# Side-chain edits in a minibinder against Raineyella inosine-5'-monophosphate dehydrogenase

The target was inosine-5'-monophosphate dehydrogenase from Raineyella, possibly a single domain of it.

Target sequence: MKIRDLLRRKGNTVLTLAVTATVADAVNVLRDHGIGCVVVTDPTGAIAGLVSERDISHAFGVVAPETPISDLMTRDVRTCPPDEDVEALAAMMTDQRVRHVPVVENGRLSGLVSIGDVVKAHLDELRSERDHLVAYVQSS

Starting binder sequence: PDLDVLARRMAEVLRYAERPERALRVLAERGPEAAMRFVFREFVARFGDALGDIREELRRFLRALGEVFRRLWRKMSPRERRRFLELAGRYLRQ

Predicted starting complex, target first:
């Protein structure tokens, strides 16, 4: 399975925040869209970082809501192309403890993959195998 | 049922273990339910806390799959089990 196939299932919309956004802005975007991570972009549109619920959770009660997200975002961002293999990405994510990877195609942000997305894809494949096996046994 | 079809499907499930060849040995020695528990433990080892709420769903799913394979396994003769294991091993090496 390719990353582009996984993105097609979940949807390709990628939400971003400007580097000038605040912690409050990030909280609102994550909550309002039910997502665990948002990509931060600089004024040129380049990826500046990632901000996750985990990052915000660790900062809760320590930083003010008006704090710039650039103060707490992850700056060393690993990216991947959409034709990368999902298993290769999963291995990199688990080996390097990376939970979210932006997808970049032709120099442009085109998606975001979480480790949860990978796990869900594996579970869906296992469900398909079970359903096929049950049908096979019942038709015998 | 066709042993080749069943072996291919078992191999697809065993690939989710970090060490699929060890999962195959567990299958041979202790049966399908033990093999699914091993796959679960190894999947958890790969993904850890990233599983979150999905961990319990995965556990229930693999347990149910182990029960399906156990019913099929019980119907196999010893010769059929050896062939099934041989075929599954071949699919894992592909």
């Amino acid at each position: 399975m390719k990353i582009r196939d996984l993105l097609r299932r979940k949807g390709n919309t990628v939400l971003t925040l400007a580097v000038t956004a605040t912690v409050a802005d990030a909280v609102n975007v994550l909550r309002d869209h039910g997502i665990g991570c948002v990509v931060v972009t600089d004024p040129t549109g380049a990826i500046a970082g990632l901000v996750s619920e985990r990052d915000i959770s660790h900062a809760f009660g320590v930083v003010a809501p008006e704090t710039p997200i650039s103060d707490l975002m992850t700056r060393d961002v690993r990216t991947c192309p959409p034709d990368e293999d999902v298993e290769a990405l999963a291995a990199m994510m688990t080996d390097q403890r990376v939970r979210h990877v932006p997808v970049v195609e032709n120099g442009r942000l085109s998606g975001l993959v979480s480790i949860g997305d990978v796990v869900k894809a594996h579970l869906d494949e296992l469900r398909s195998e079970r359903d096929h096996l049950v049908a096979y046994v019942q038709s015998s | 049922p066709d042993l080749d079809v069943l072996a291919r499907r078992m191999a697809e499930v065993l690939r989710y273990a970090e060490r699929p060849e060890r999962a195959l040995r567990v299958l041979a020695e202790r049966g399908p339910e033990a093999a699914m528990r091993f796959v679960f433990r190894e999947f958890v080892a790969r993904f850890g806390d990233a599983l979150g709420d999905i961990r319990e769903e995965l556990r229930r799913f693999l347990r149910a799959l182990g029960e399906v394979f156990r019913r099929l396994w019980r119907k196999m003769s010893p010769r059929e089990r050896r062939r099934f294991l041989e075929l599954a091993g071949r699919y894992l090496r592909q």

All structures and binding outcomes here were computed predictions, with no experimental measurement behind them.

## Binder helix 4, the N-terminal region and helix 3

The predicted effect of L72S was to leave binding as it was. In binder helix 4, leucine had rested against target V137, which the small, polar serine hardly reached. That hydrophobic contact therefore seemed dispensable. The starting design remained the baseline, since an edit was carried forward only when predicted to improve binding.

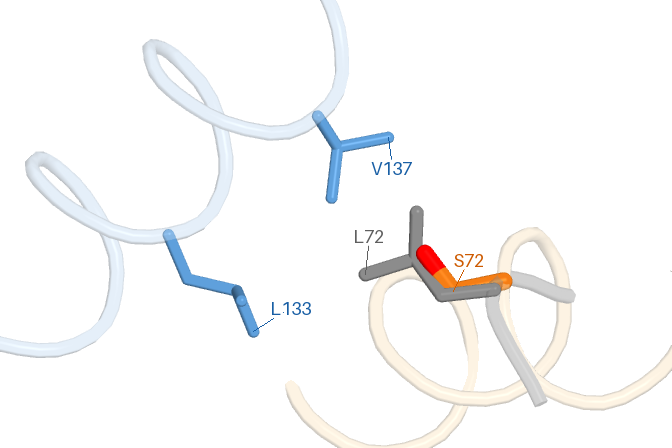
L72S near target L133 and V137, with the old side chain in gray, the new one in orange and target residues in blue. Throughout, dashed lines are the polar contacts of just the one model drawn; a bond that most other predictions lack is treated as absent in the text.

With L6V, recognition of the target was expected to continue unaltered. Leucine in binder helix 1 had lain against target Y136, whereas the shorter valine only grazed Y136 and L133. Close packing at this position apparently contributed little.

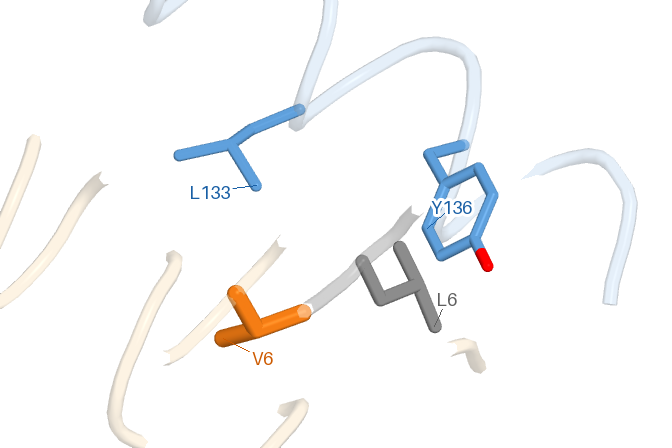
L6V beside target L133 and Y136.

In modelled binding, F47M put the mutant on par with the baseline. The phenylalanine in binder helix 3 had touched target A90, T94, I115, V118, V119 and H122, of which methionine kept only I115. The binder shifted, losing several contacts with target Y136, while its Y16 gained a hydrogen bond to target H122. This rearrangement may have offset the loss of the ring.

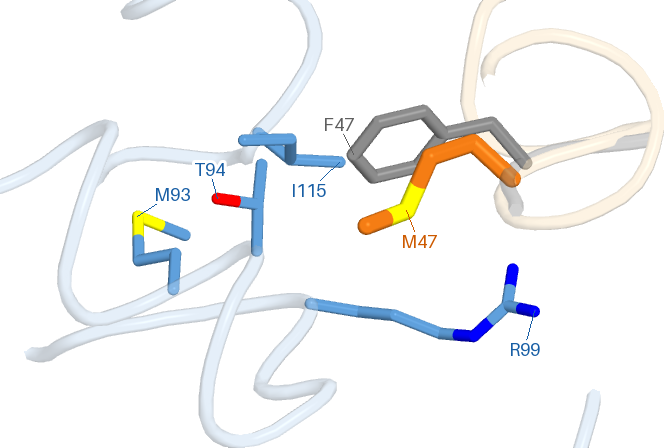
F47M with target M93, T94, R99 and I115, the old binder laid onto the new pose.

The prediction for P1T was probably no real difference in affinity. Threonine only brushed target Y136, where the binder's N-terminal proline had rested, and binder V5 also lost contact with that tyrosine. The terminus appeared to tolerate looser packing.

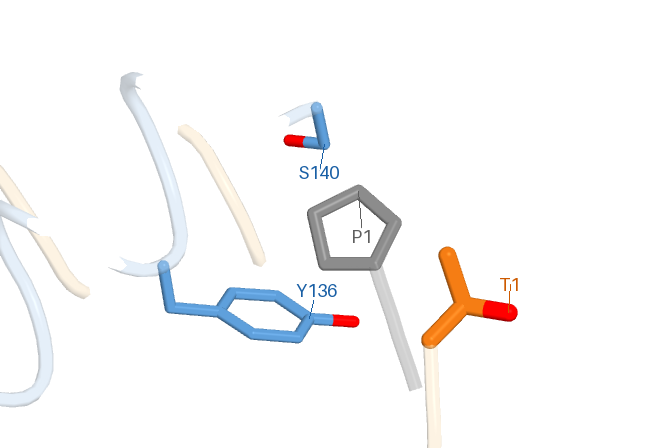
P1T near target Y136 and S140.

Judged against the baseline, F47L conferred no change in predicted binding. Leucine exchanged the ring's broad contacts for packing against target T94 and R97. The binder again moved: its D2, V5 and L6 left target Y136, while its P1 and L6 met target L133. Like methionine, this smaller hydrophobic residue seemed to be accommodated by a different pose.

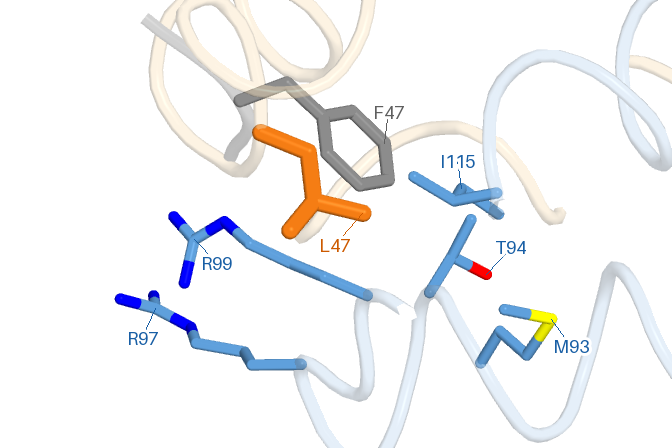
F47L with target M93, T94, R97, R99 and I115, the old binder superposed on the new pose.

The V13F mutant was predicted to associate with the target as readily as the baseline. Both valine and phenylalanine reached from binder helix 1 to target L126. The larger side chain found no additional partner, which may explain why its extra hydrophobic surface brought no benefit.

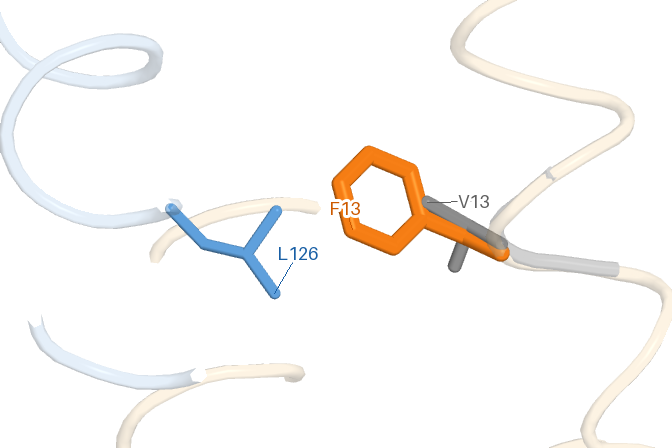
V13F beside target L126, with the old binder overlaid on the new pose.

## Along binder helix 4

What L72E did to predicted binding was strengthen it, and this mutant became the baseline. Glutamate lay against target V137 as leucine had, and formed no salt bridge with the target. Elsewhere, binder P1 gained contact with target S140, while binder R9 lost its hydrogen bond to target H132. These contacts did not clearly explain the gain.

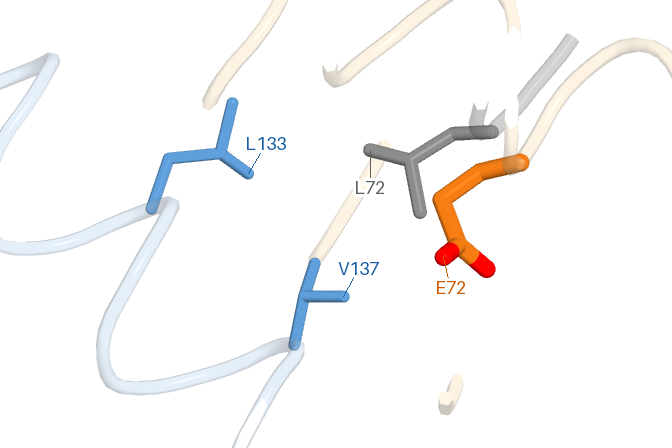
L72E near target L133 and V137.

With I54R added, recognition of the target was expected to improve, and I54R/L72E became the baseline. Isoleucine in binder helix 4 had contacted target V119 and L123; arginine instead lay along target K120 and L123. Its long aliphatic stem may have preserved packing while leaving the charged tip in solvent, although the contacts alone did not establish why this was preferred.

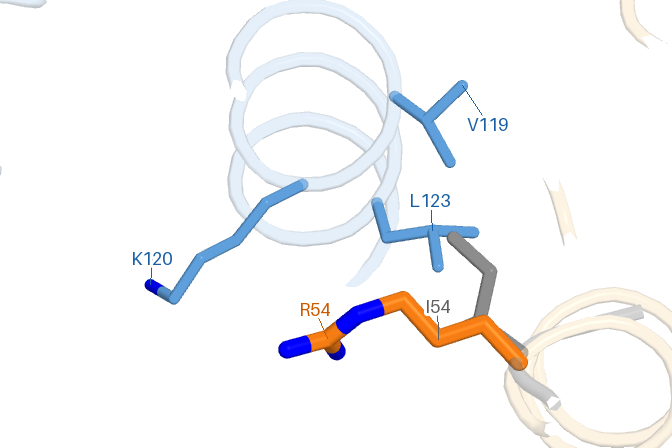
I54R among target V119, K120 and L123.

In modelled binding, L65R made the mutant far inferior to the baseline. Leucine in binder helix 4 had sat against target R130 and L133. Arginine kept the R130 contact and formed a salt bridge and a backbone hydrogen bond with target E129, but lost L133. The new polar bonds presumably could not repay the lost hydrophobic packing and the cost of bringing a charge into the interface.

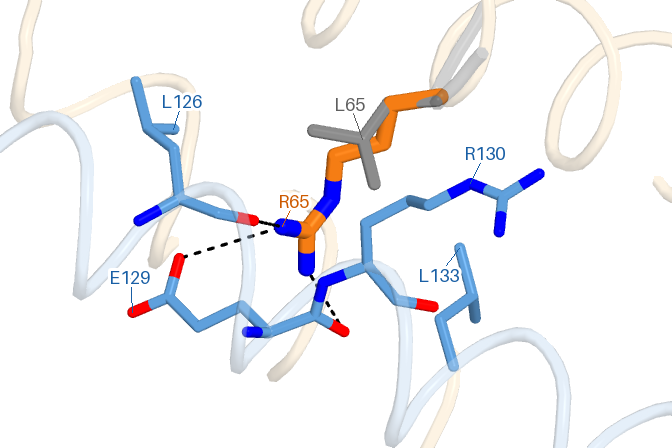
L65R with target L126, E129, R130 and L133.

The prediction for V68K was a probable loss in affinity. One helical turn further along, lysine retained valine's contact with target L133 and also reached target V134. Both partners were nonpolar, so the added contact may have been outweighed by partly shielding an unpaired charge from water.

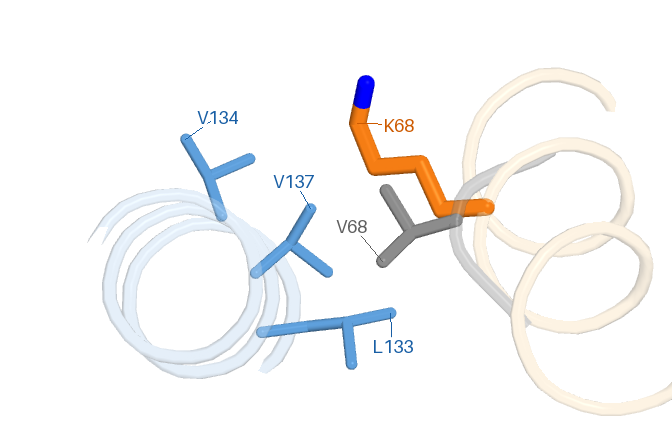
V68K near target L133, V134 and V137.

## The loop between binder helices 3 and 4

Relative to the baseline, D49E conferred no change in computed binding. The binder's aspartate had formed salt bridges with the target's own R54 and R99. Glutamate, equally charged but one methylene longer, held no persistent target contact, suggesting that those bridges had contributed little.

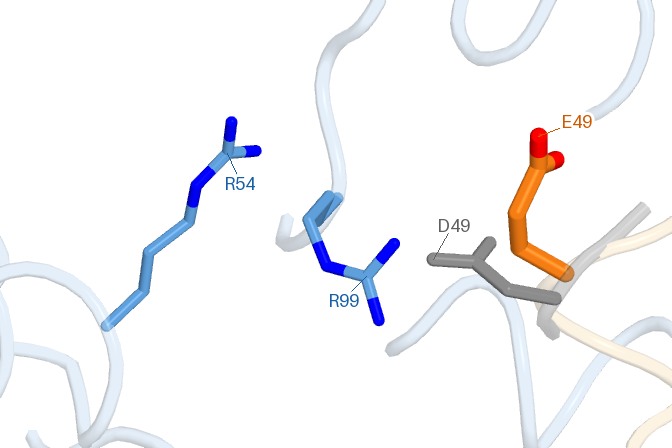
D49E near target R54 and R99.

The D49M mutant was predicted to engage the target as readily as the baseline. Methionine removed the charge and both salt bridges without finding a lasting partner. Together, the two edits here were consistent with exposed ion pairs, whose attraction is largely offset by competition from water.

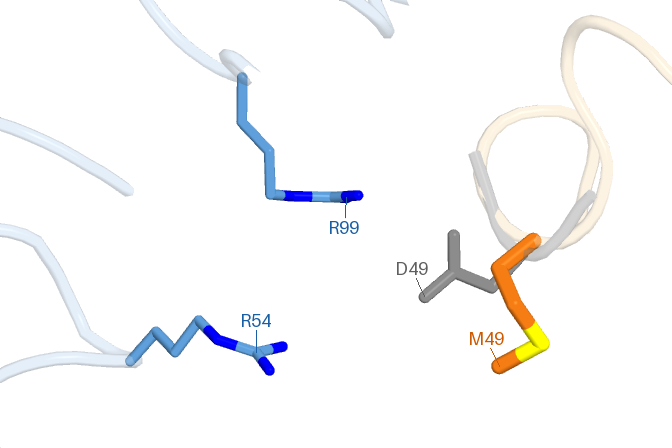
D49M near target R54 and R99.

## Binder helices facing target E129, L126 and E87

The computed effect of R9E was to weaken binding. Arginine in binder helix 1 had formed a salt bridge with target E129. Glutamate preserved the packing against target L133 but placed a negative charge near E129. Replacing attraction with repulsion was the likely cause, though this mutant could not separate the two effects.

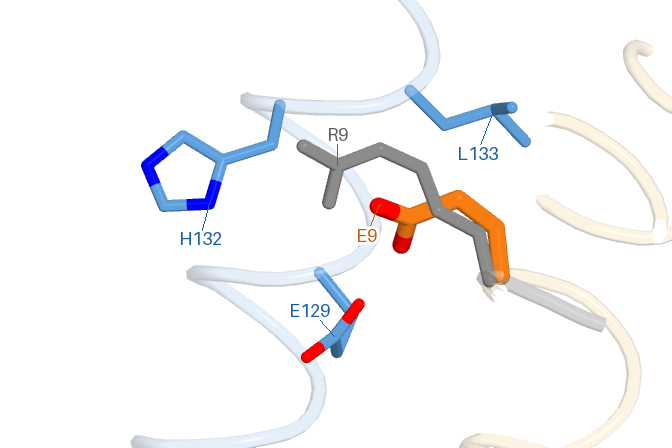
R9E with target E129, H132 and L133.

With L62Y, recognition of the target was expected to deteriorate. Leucine in binder helix 4 had only skimmed target L126, whereas tyrosine settled against it. However, nearby binder L65 lost target L133, a contact also missing in L65R. The bulky ring may have made its own contact at the expense of a more useful one.

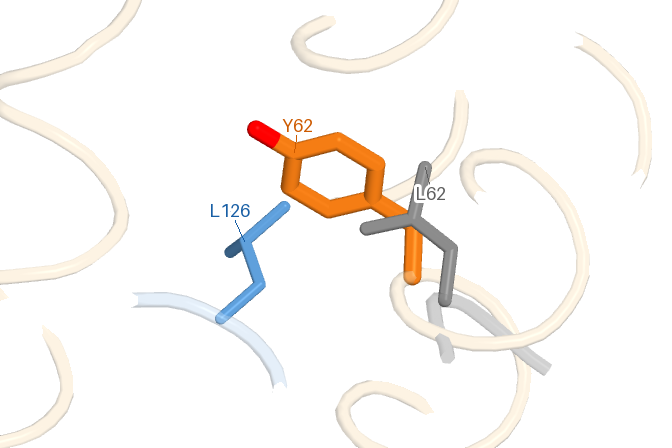
L62Y beside target L126.

In predicted binding, R46F left the mutant far below the baseline. Arginine in binder helix 3 had paired with target E87. Phenylalanine gave up that salt bridge to lie against target A90, A91 and T94, and binder F47 lost its contact with T94. Loss of the charge and competition between adjacent rings may both have contributed.

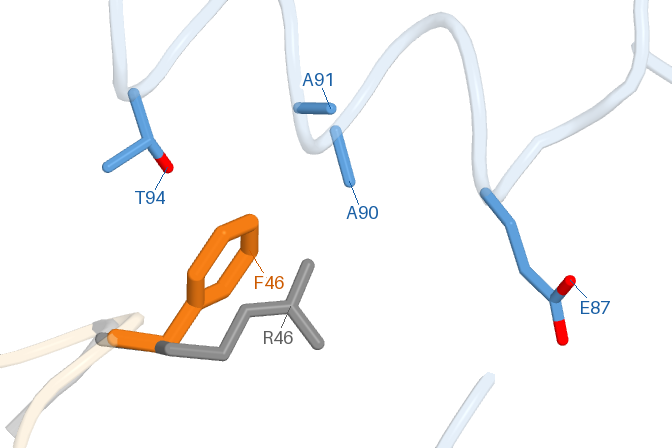
R46F with target E87, A90, A91 and T94.

The prediction for F61I was a probable gain in affinity, and the edit joined I54R/L72E in the baseline. Isoleucine in binder helix 4 kept phenylalanine's contacts with target R127 and R130 and exchanged target L123 for L126. Binder F43 and E57 now met target L123, and binder L51 met target V119. The compact, branched side chain may have let its neighbours fit more closely.

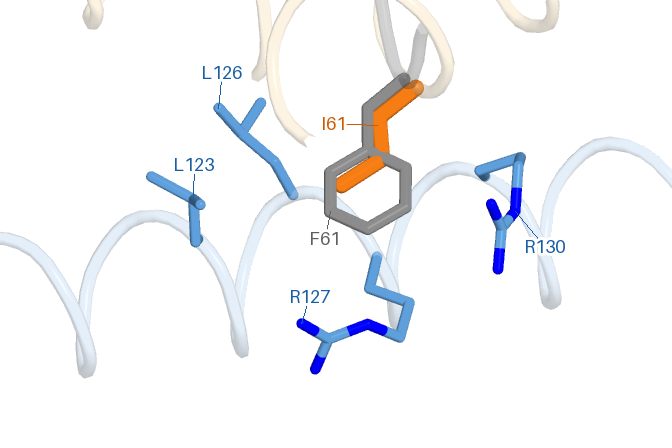
F61I among target L123, L126, R127 and R130.

## Binder helices 1 and 3

Judged against this baseline, V5W conferred no change in predicted binding. Tryptophan in binder helix 1 kept valine's contact with target Y136 and added target L133, but binder R9 lost its packing against target H132 and L133. The large ring seemed to redistribute contacts without a net benefit.

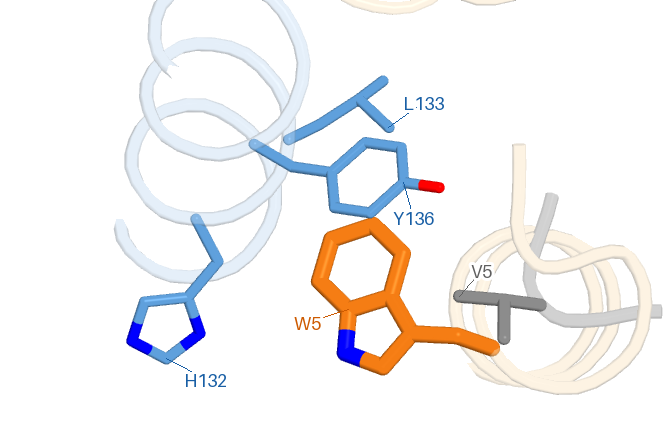
V5W near target H132, L133 and Y136.

The L6I mutant was expected to associate with the target as readily as the baseline. Isoleucine rested against target Y136 just as leucine had. As with valine earlier, this helix 1 position appeared indifferent to the exact shape of an aliphatic side chain.

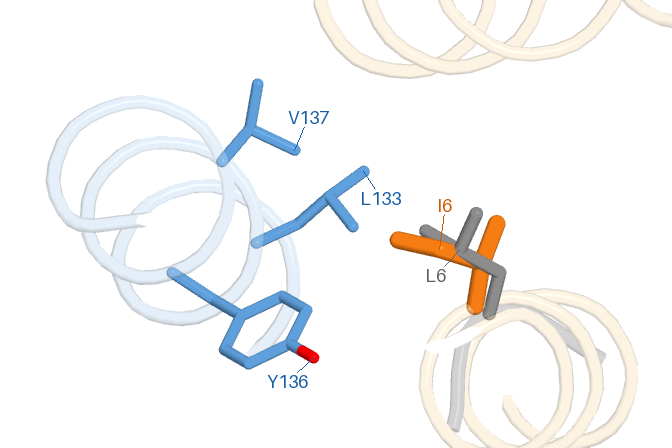
L6I with target L133, Y136 and V137.

What F47Q did to modelled binding was weaken it. The ring in binder helix 3 had spanned target A90, T94, I115, V119 and H122, of which glutamine retained only V119. Methionine and leucine had also shed contacts but were tolerated, albeit in the starting design. The penalty may therefore have come from placing a polar amide on a largely hydrophobic patch.

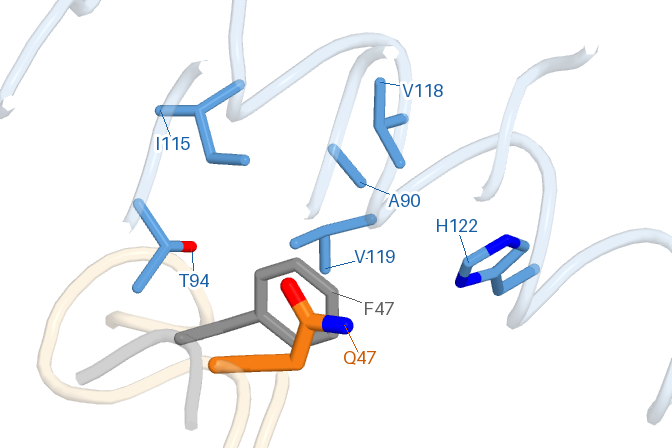
F47Q among target A90, T94, I115, V118, V119 and H122.

## The interface as a whole

The highest-ranked design was I54R/F61I/L72E, which was predicted to bind far better than the starting design and had a confidently modelled interface.

Final binder sequence: PDLDVLARRMAEVLRYAERPERALRVLAERGPEAAMRFVFREFVARFGDALGDRREELRRILRALGEVFRREWRKMSPRERRRFLELAGRYLRQ

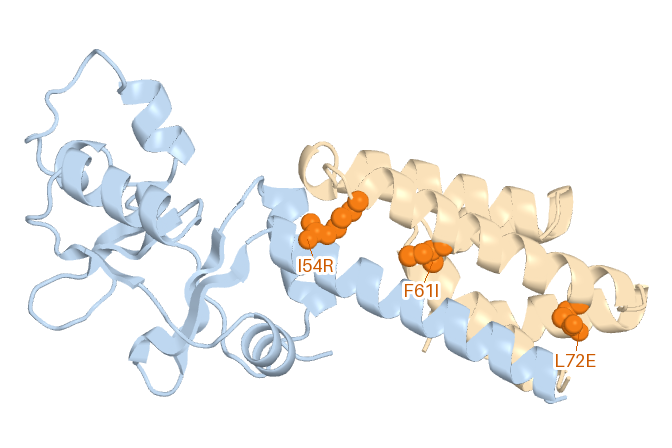
The final complex, with the target in pale blue, the binder in pale orange and the I54R/F61I/L72E side chains as orange spheres.

The predictions favored a binder that covered the target helix running from I115 to V137 with a mostly nonpolar face. On binder helix 4, this meant a compact isoleucine at 61 against target L126, R127 and R130, with leucine at 65 and valine at 68 against target L133. Binder position 47 suited a hydrophobic side chain, with phenylalanine bridging from target I115 and V119 to A90 and T94.

Charge was favored at particular binder positions: arginine at 9 opposite target E129, arginine at 54 along target K120 and L123, and glutamate at 72 beside target V137. Arginine was also strongly preferred to phenylalanine at binder position 46, although in the final model it lay against target T94 without the E87 salt bridge. Binder positions 1, 5, 6, 13 and 49 tolerated the edits tried.

The predictions disfavored positive charge at binder positions 65 and 68, negative charge at 9, a polar amide at 47, and aromatic rings at 46 and 62. Added contacts alone were a poor guide, since several mutants gained them and still lost predicted affinity.